# Tuning a minibinder against a phage tail collar protein

The target was a bacterial phage tail collar domain-containing protein, or possibly one domain of it: MDGVYLGAVFLWAPSFAPRGYTFCNGQLLSIAQNDALFSLIGTTFGGDGQTTFALPNLIGRTPLGAGQGPGLSNYALGQTGGTETITLTGNNLAHHTHTVTAELQGAIPVATTDATESEPANNVVLGNGNFVQTNAPGSPTRPANLFVAKQDPEATLPVQMNGQVAVGSSGMNVPVQIMQPFAVLQYITPLYGIYPPRG

The starting design was a 76-residue minibinder: SEILPEEELELRLEGFLDNKRDARRDIRRLRRQIKAAGGNDPDLLKKLERNKRRKKRNMELYHKLKRKRKRQRAAQ

Backbone model:
Amino acid sequence: MDGVYLGAVFLWAPSFAPRGYTFCNGQLLSIAQNDALFSLIGTTFGGDGQTTFALPNLIGRTPLGAGQGPGLSNYALGQTGGTETITLTGNNLAHHTHTVTAELQGAIPVATTDATESEPANNVVLGNGNFVQTNAPGSPTRPANLFVAKQDPEATLPVQMNGQVAVGSSGMNVPVQIMQPFAVLQYITPLYGIYPPRG
Amino acid sequence: SEILPEEELELRLEGFLDNKRDARRDIRRLRRQIKAAGGNDPDLLKKLERNKRRKKRNMELYHKLKRKRKRQRAAQ
Repeated sequence: MDGVYLGAVFLWAPSFAPRGYTFCNGQLLSIAQNDALFSLIGTTFGGDGQTTFALPNLIGRTPLGAGQGPGLSNYALGQTGGTETITLTGNNLAHHTHTVTAELQGAIPVATTDATESEPANNVVLGNGNFVQTNAPGSPTRPANLFVAKQDPEATLPVQMNGQVAVGSSGMNVPVQIMQPFAVLQYITPLYGIYPPRG
Repeated sequence: SEILPEEELELRLEGFLDNKRDARRDIRRLRRQIKAAGGNDPDLLKKLERNKRRKKRNMELYHKLKRKRKRQRAAQ
């Protein structure tokens, strides 16, 4: 008698299952050939309960104690859950803001002297508008002078600027890995052994 | 068909009976829950049927092993 209980699960480092054991990889077993083990675990981990039942599937999974600890959720035997990643979205982030500072100024350079030019050009600025009045009847119409031939403006006209600033999106909704550092071992369970009495 | 020690046979027989008694207790609890929920909760009905099968299967295993024990004793 080898002294191992049916229903026990062991950590195992080798790549092969020892004789009388199998890996816990969720495989189906025949009830007819494994009736003692079936009577212990039933269909808790799967199977049809007529001809087959399943072992636990611990591939890529960490075992968790069944029941409800103080201040913790309730976990049923055979339950599975969790994810290897999480995708963060706006609903998952802490409430936050982005500060935007913009300084916008507009100005039209002007001169404070009487205008001497009637035509816009690259080398003039606005000046005091004027027109030359003549008293001679029949005199041709003259354009008003609006521009000064001066390169250095002595004043500015402010420009009111209104608008909205759009802040571009950030983040890419890429999955974030949430797995802690781990080392992979095998889980094995005996197919033969002592039927555990209830305590 | 393997020869099992008498002590192991008795442990397995008692285990099957314990499981049948557990299933009977769960069936009674589920019937009360189904009545309280109005009689038609499909998840509770599924659990009830699973436990009826559990009870039946353990009794089948019990009788099968009891016949095996009788054959083993007769061969000795």

The binder's first helix lay against target residues A36, S39, Y195 and R198, while its second met target D35, F38 and Q50. All structures and binding effects described here were computed rather than measured, so they remain predictions, however plausible. Each variant was built on the working design, the best so far, and every substitution was in the binder.

## The polar contacts and their neighbors

The first variant combined E8→V, D22→Q and R57→I. E8 had hydrogen-bonded to the backbone of target Y195, D22 had formed a salt bridge with target R198, and R57 had rested on target F38 while bonding to the Q50 backbone. The variant was likely a poorer binder than the starting design, and it could not be placed reliably on the target. Losing polar contacts may have hurt, but no single substitution could be blamed.

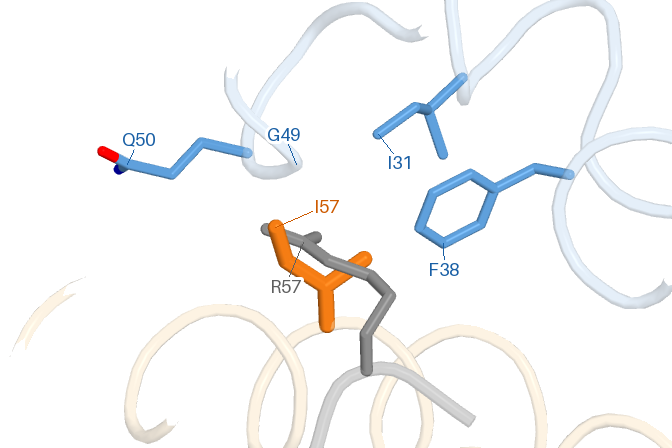
R57→I near target I31, F38, G49 and Q50, with the old side chain gray, the new one orange and target residues blue. Each close-up shows one of several predicted models, with close polar atoms joined by dashes; the description keeps to bonds found in a majority of the models.

E8→F, F16→Y and L61→Y put new aromatic side chains at positions that had touched target Y195, S39 and the D35/F38 pair, respectively. Predicted binding was about the same as the working design's, which was kept. The variant's placement was uncertain, and gains and losses could have canceled.

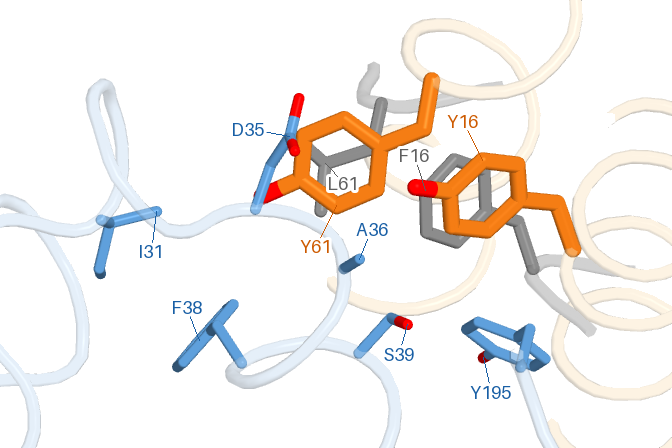
F16→Y and L61→Y with target I31, D35, A36, F38, S39 and Y195.

P5→S, N19→P and D22→E came next. P5 had no lasting target contact, N19 had hydrogen-bonded to target R198 and the S39 backbone, and D22 had paired with R198. Modelled recognition of the target was poorer, and no dependable binding geometry emerged. Proline disrupts helices and cannot donate hydrogen bonds, making it a plausible but unisolated cause.

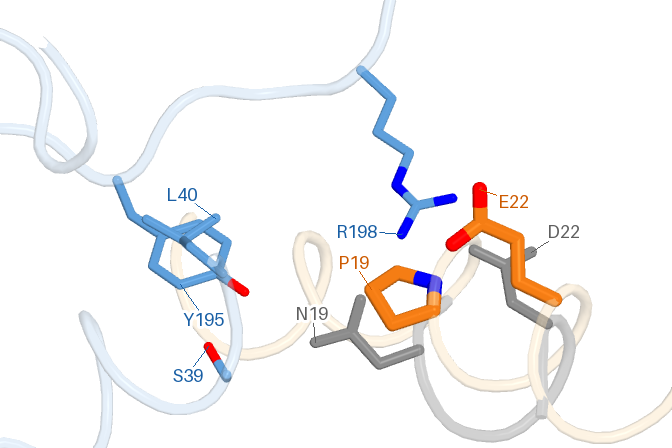
N19→P and D22→E, laid onto the earlier design's pose, with target S39, L40, Y195 and R198.

E8→R alone reversed the charge of the residue bonded to the target Y195 backbone. This likely made a weaker binder, again without a trustworthy pose. Arginine donates hydrogen bonds where glutamate accepts them, so it may have been unable to replace that contact.

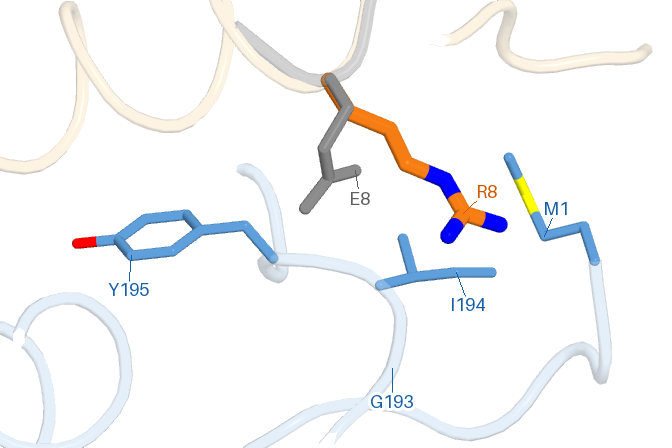
E8→R, laid onto the earlier design's pose, with target M1, G193, I194 and Y195.

## The margins of the site and the loop beside target S39

L11→I, R53→K and N58→V changed residues that had only grazed the target: L11 at I194, Y195 and P197, R53 at D48, and N58 at S39. Predicted binding was superior, and all three were carried forward. I11 packed against target Y195 and P197, and V58 against target F38, while K53 stayed peripheral.

Elsewhere, binder N19 traded its bond to target R198 for one to the F38 backbone, and binder R50 and R57 reached target T43 and I31. Binder E8 lost its hydrogen bond, and R12 left target A36. Better nonpolar packing may explain the gain, though the substitutions were not tested separately.

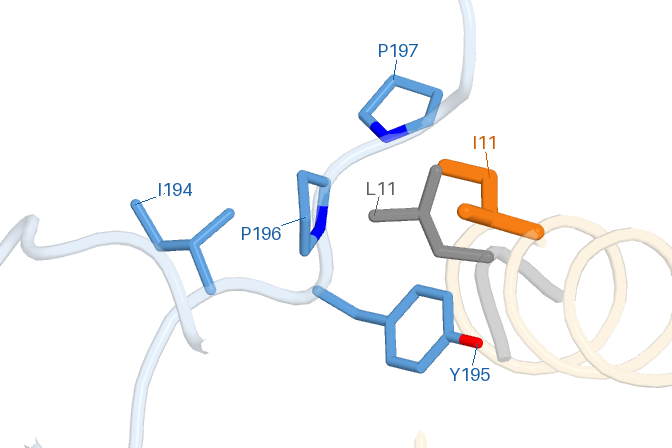
L11→I with target I194, Y195, P196 and P197.

N19→Q lengthened an amide side chain that now bonded to the backbone of target F38 and S39. Recognition was predicted to improve, and this became the working design. Q19 gave up those bonds and lay against target S39 and G42. Binder E8, K53 and R54 gained packing on target Y195, Q50 and G49, respectively, while the D22 salt bridge and the new R50 and R57 contacts disappeared. These mixed changes offered no clear explanation.

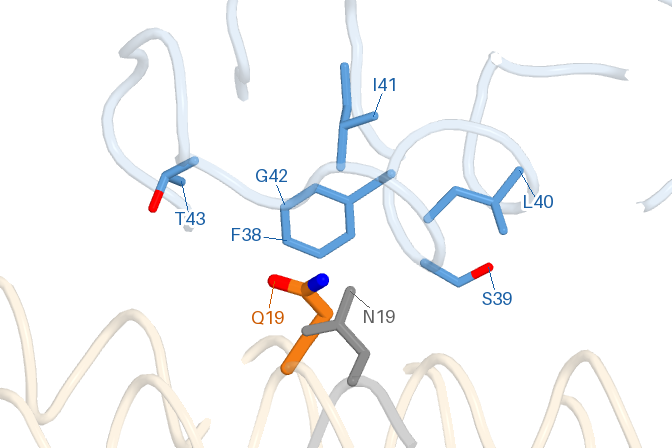
N19→Q with target F38, S39, L40, I41, G42 and T43.

## The first helix and the acidic rim

F16→K replaced a ring that lay on target D35 and S39 with a flexible, charged chain. The result was likely a far poorer binder than the working design, with no reliable placement. The nearby negative charge of D35 apparently could not make up for losing the ring.

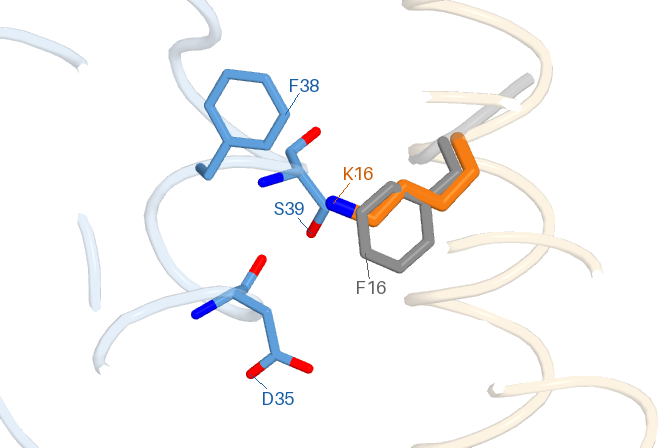
F16→K, laid onto the earlier design's pose, with target D35, F38 and S39.

R12→G removed a side chain that had packed against target Y195. Computed binding was greatly inferior. G12 merely brushed target S39 and Y195, although binder I11 gained contact with target P196. Arginine's long chain and charged tip can both lie favorably against an aromatic ring; glycine offers neither and also tends to destabilize helices.

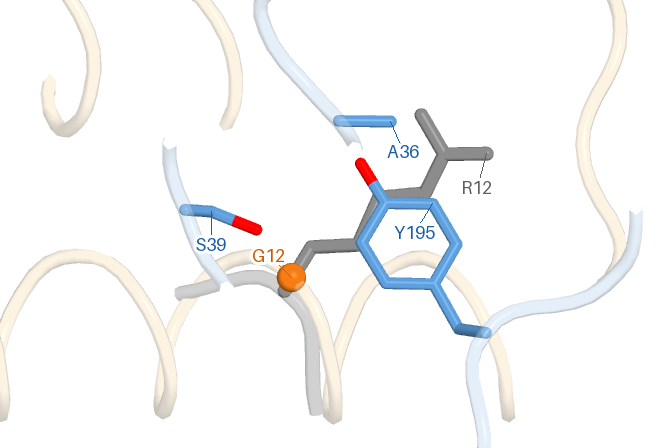
R12→G with target A36, S39 and Y195.

F16→L kept a hydrophobic residue at the position facing target D35 and S39. Predicted recognition was much poorer, and the binder's position could not be established. Hydrophobicity alone seemed insufficient, perhaps because leucine lacks a broad, flat face.

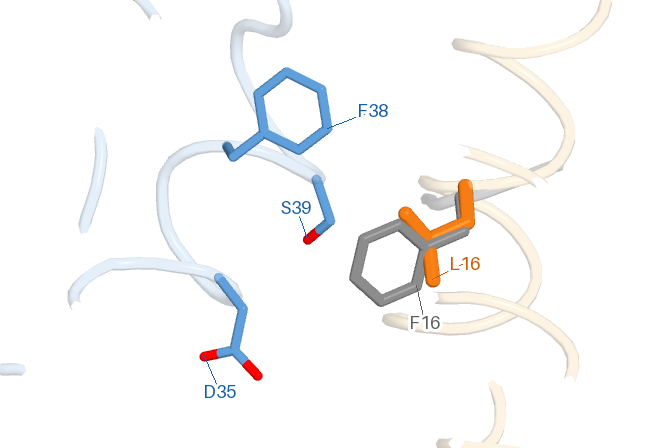
F16→L with target D35, F38 and S39.

E8→D, D18→Y and R54→E were made together. E8 had packed on target Y195, D18 had formed a salt bridge with target R198, and R54 had bonded to target T43 and touched G49. This variant was likely a much weaker binder and had no well-defined pose. Removing the salt bridge or placing an acid near target D48 could each have contributed.

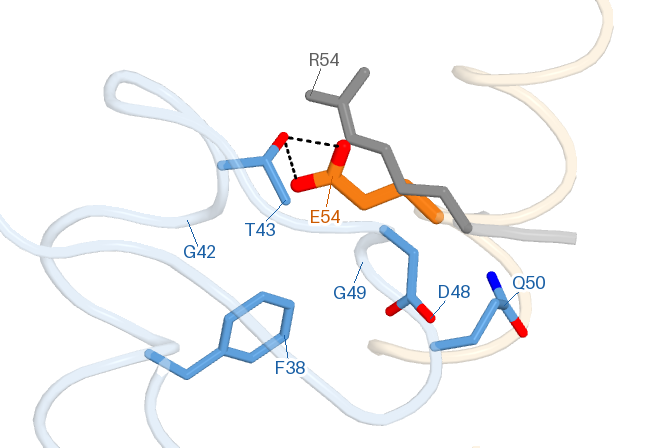
R54→E with target F38, G42, T43, D48, G49 and Q50.

R12→Y exchanged the arginine against target Y195 for an aromatic ring. Modelled binding was far inferior to the working design's. Yet Y12 packed on target D35, A36, S39 and Y195 and hydrogen-bonded to D35 and the A36 backbone. These contacts did not explain the loss. Together with the glycine result, it suggested a need for arginine's charge or flexible reach.

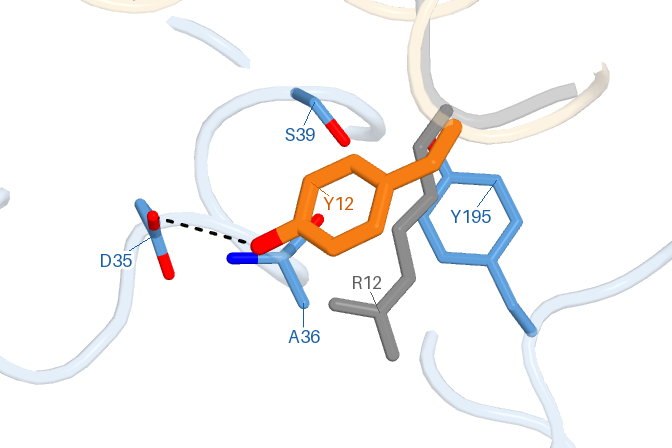
R12→Y with target D35, A36, S39 and Y195.

## The surface around target F38 and S39

V58→I added a methylene group to the residue packed against target F38. Predicted recognition was roughly unchanged, so valine stayed. I58 met the same ring, suggesting that the extra bulk fitted but added little.

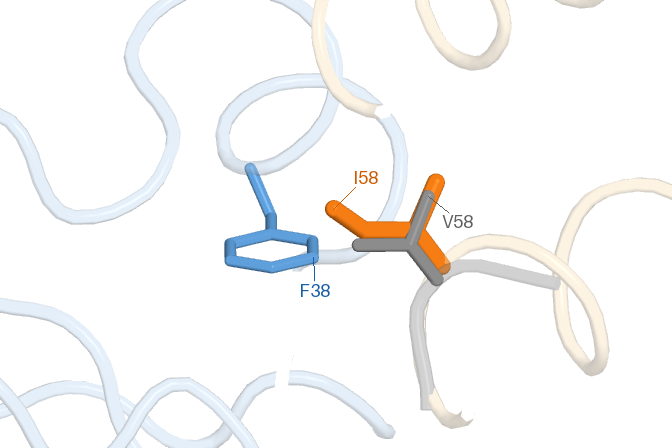
V58→I with target F38.

Q19→V put a branched, nonpolar residue where glutamine had touched target S39 and G42. It likely made a far poorer binder, even though V19 kept both contacts and added target F38. Valine may have covered backbone polar groups without being able to bond to them, and it is also less favorable in a helix.

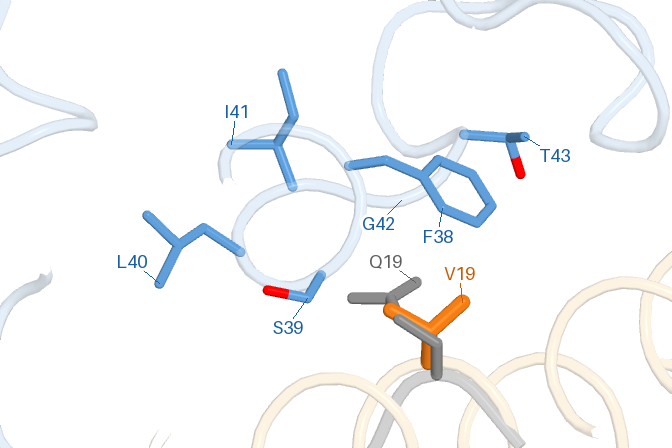
Q19→V with target F38, S39, L40, I41, G42 and T43.

F16→I placed a branched aliphatic side chain where the ring met target D35 and S39. Computed binding was inferior, though the loss was smaller than with lysine or leucine. I16 only skimmed S39 and no longer reached D35, again suggesting that the ring's shape mattered.

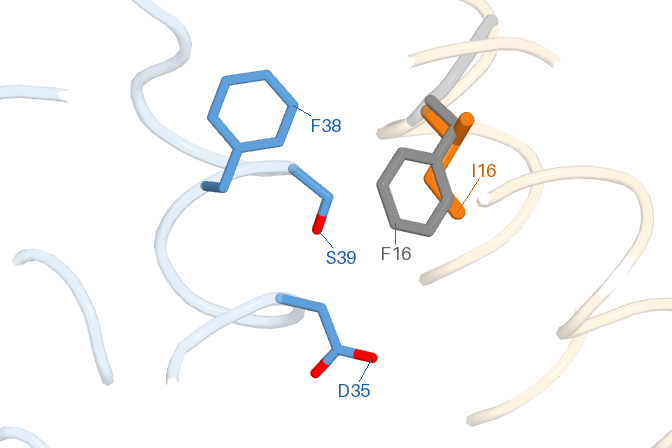
F16→I with target D35, F38 and S39.

Q19→S shortened the polar residue beside target S39 and G42. Predicted recognition improved, and the substitution was kept. S19 packed on S39 and hydrogen-bonded to its backbone, and the binder shifted. Binder F16 gained target A36 and Y195, and D22 recovered its salt bridge with target R198, while binder E8, R54 and V58 lost their packing on target Y195, G49 and F38. A small hydroxyl side chain may have satisfied the backbone while letting the helix settle more favorably.

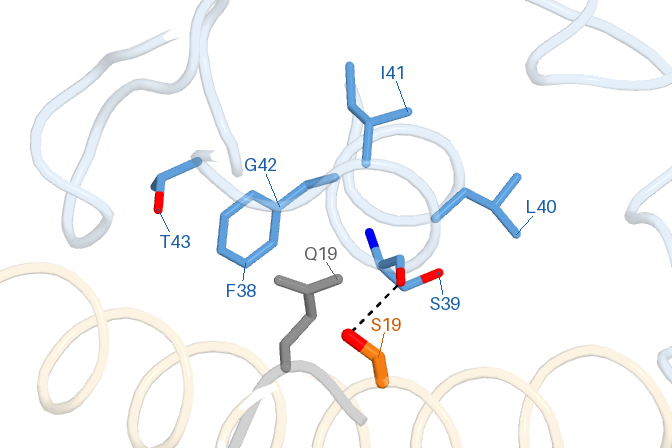
Q19→S with target F38, S39, L40, I41, G42 and T43.

## What the target wanted

The best design carried L11→I, N19→S, R53→K and N58→V. It was predicted to bind far better than the starting design, with a confidently modelled interface: SEILPEEELEIRLEGFLDSKRDARRDIRRLRRQIKAAGGNDPDLLKKLERNKKRKKRVMELYHKLKRKRKRQRAAQ

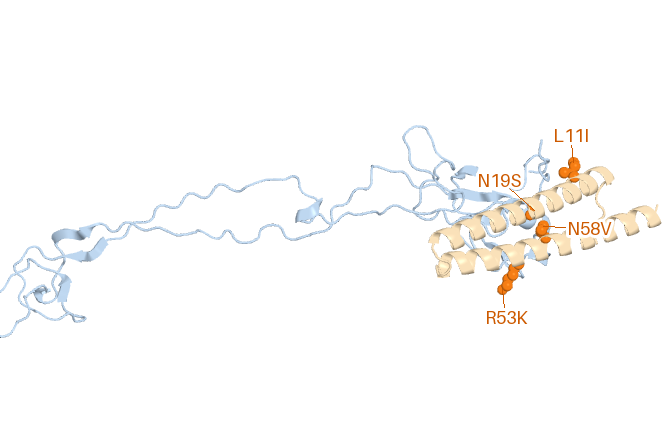
The whole final complex, with the target pale blue, the binder pale orange and side chains that differ from the start as orange spheres.

On the binder's first helix, the predictions favored phenylalanine at 16, spanning target D35, A36, S39 and Y195, and arginine at 12 against Y195. Position 19 favored a polar side chain, with serine the best of those tried. I11 supplied nonpolar packing on target Y195 and P197, while acidic D18 and D22 paired with target R198.

On the second helix, binder R54, R57 and L61 gathered around target F38, with R57 also bonding to the Q50 backbone. Binder R50 touched target T43, and V58 lay on target S39. Of these positions, only 58 was varied alone, and valine and isoleucine fared alike.

The predictions argued against lysine or aliphatic residues at 16, glycine or tyrosine at 12, valine at 19 and, on the starting design, arginine at 8. Variants that removed an acid facing target R198 also fared worse, though always alongside other substitutions. Extra contacts were no guarantee of better predicted binding, as Y12 and V19 showed.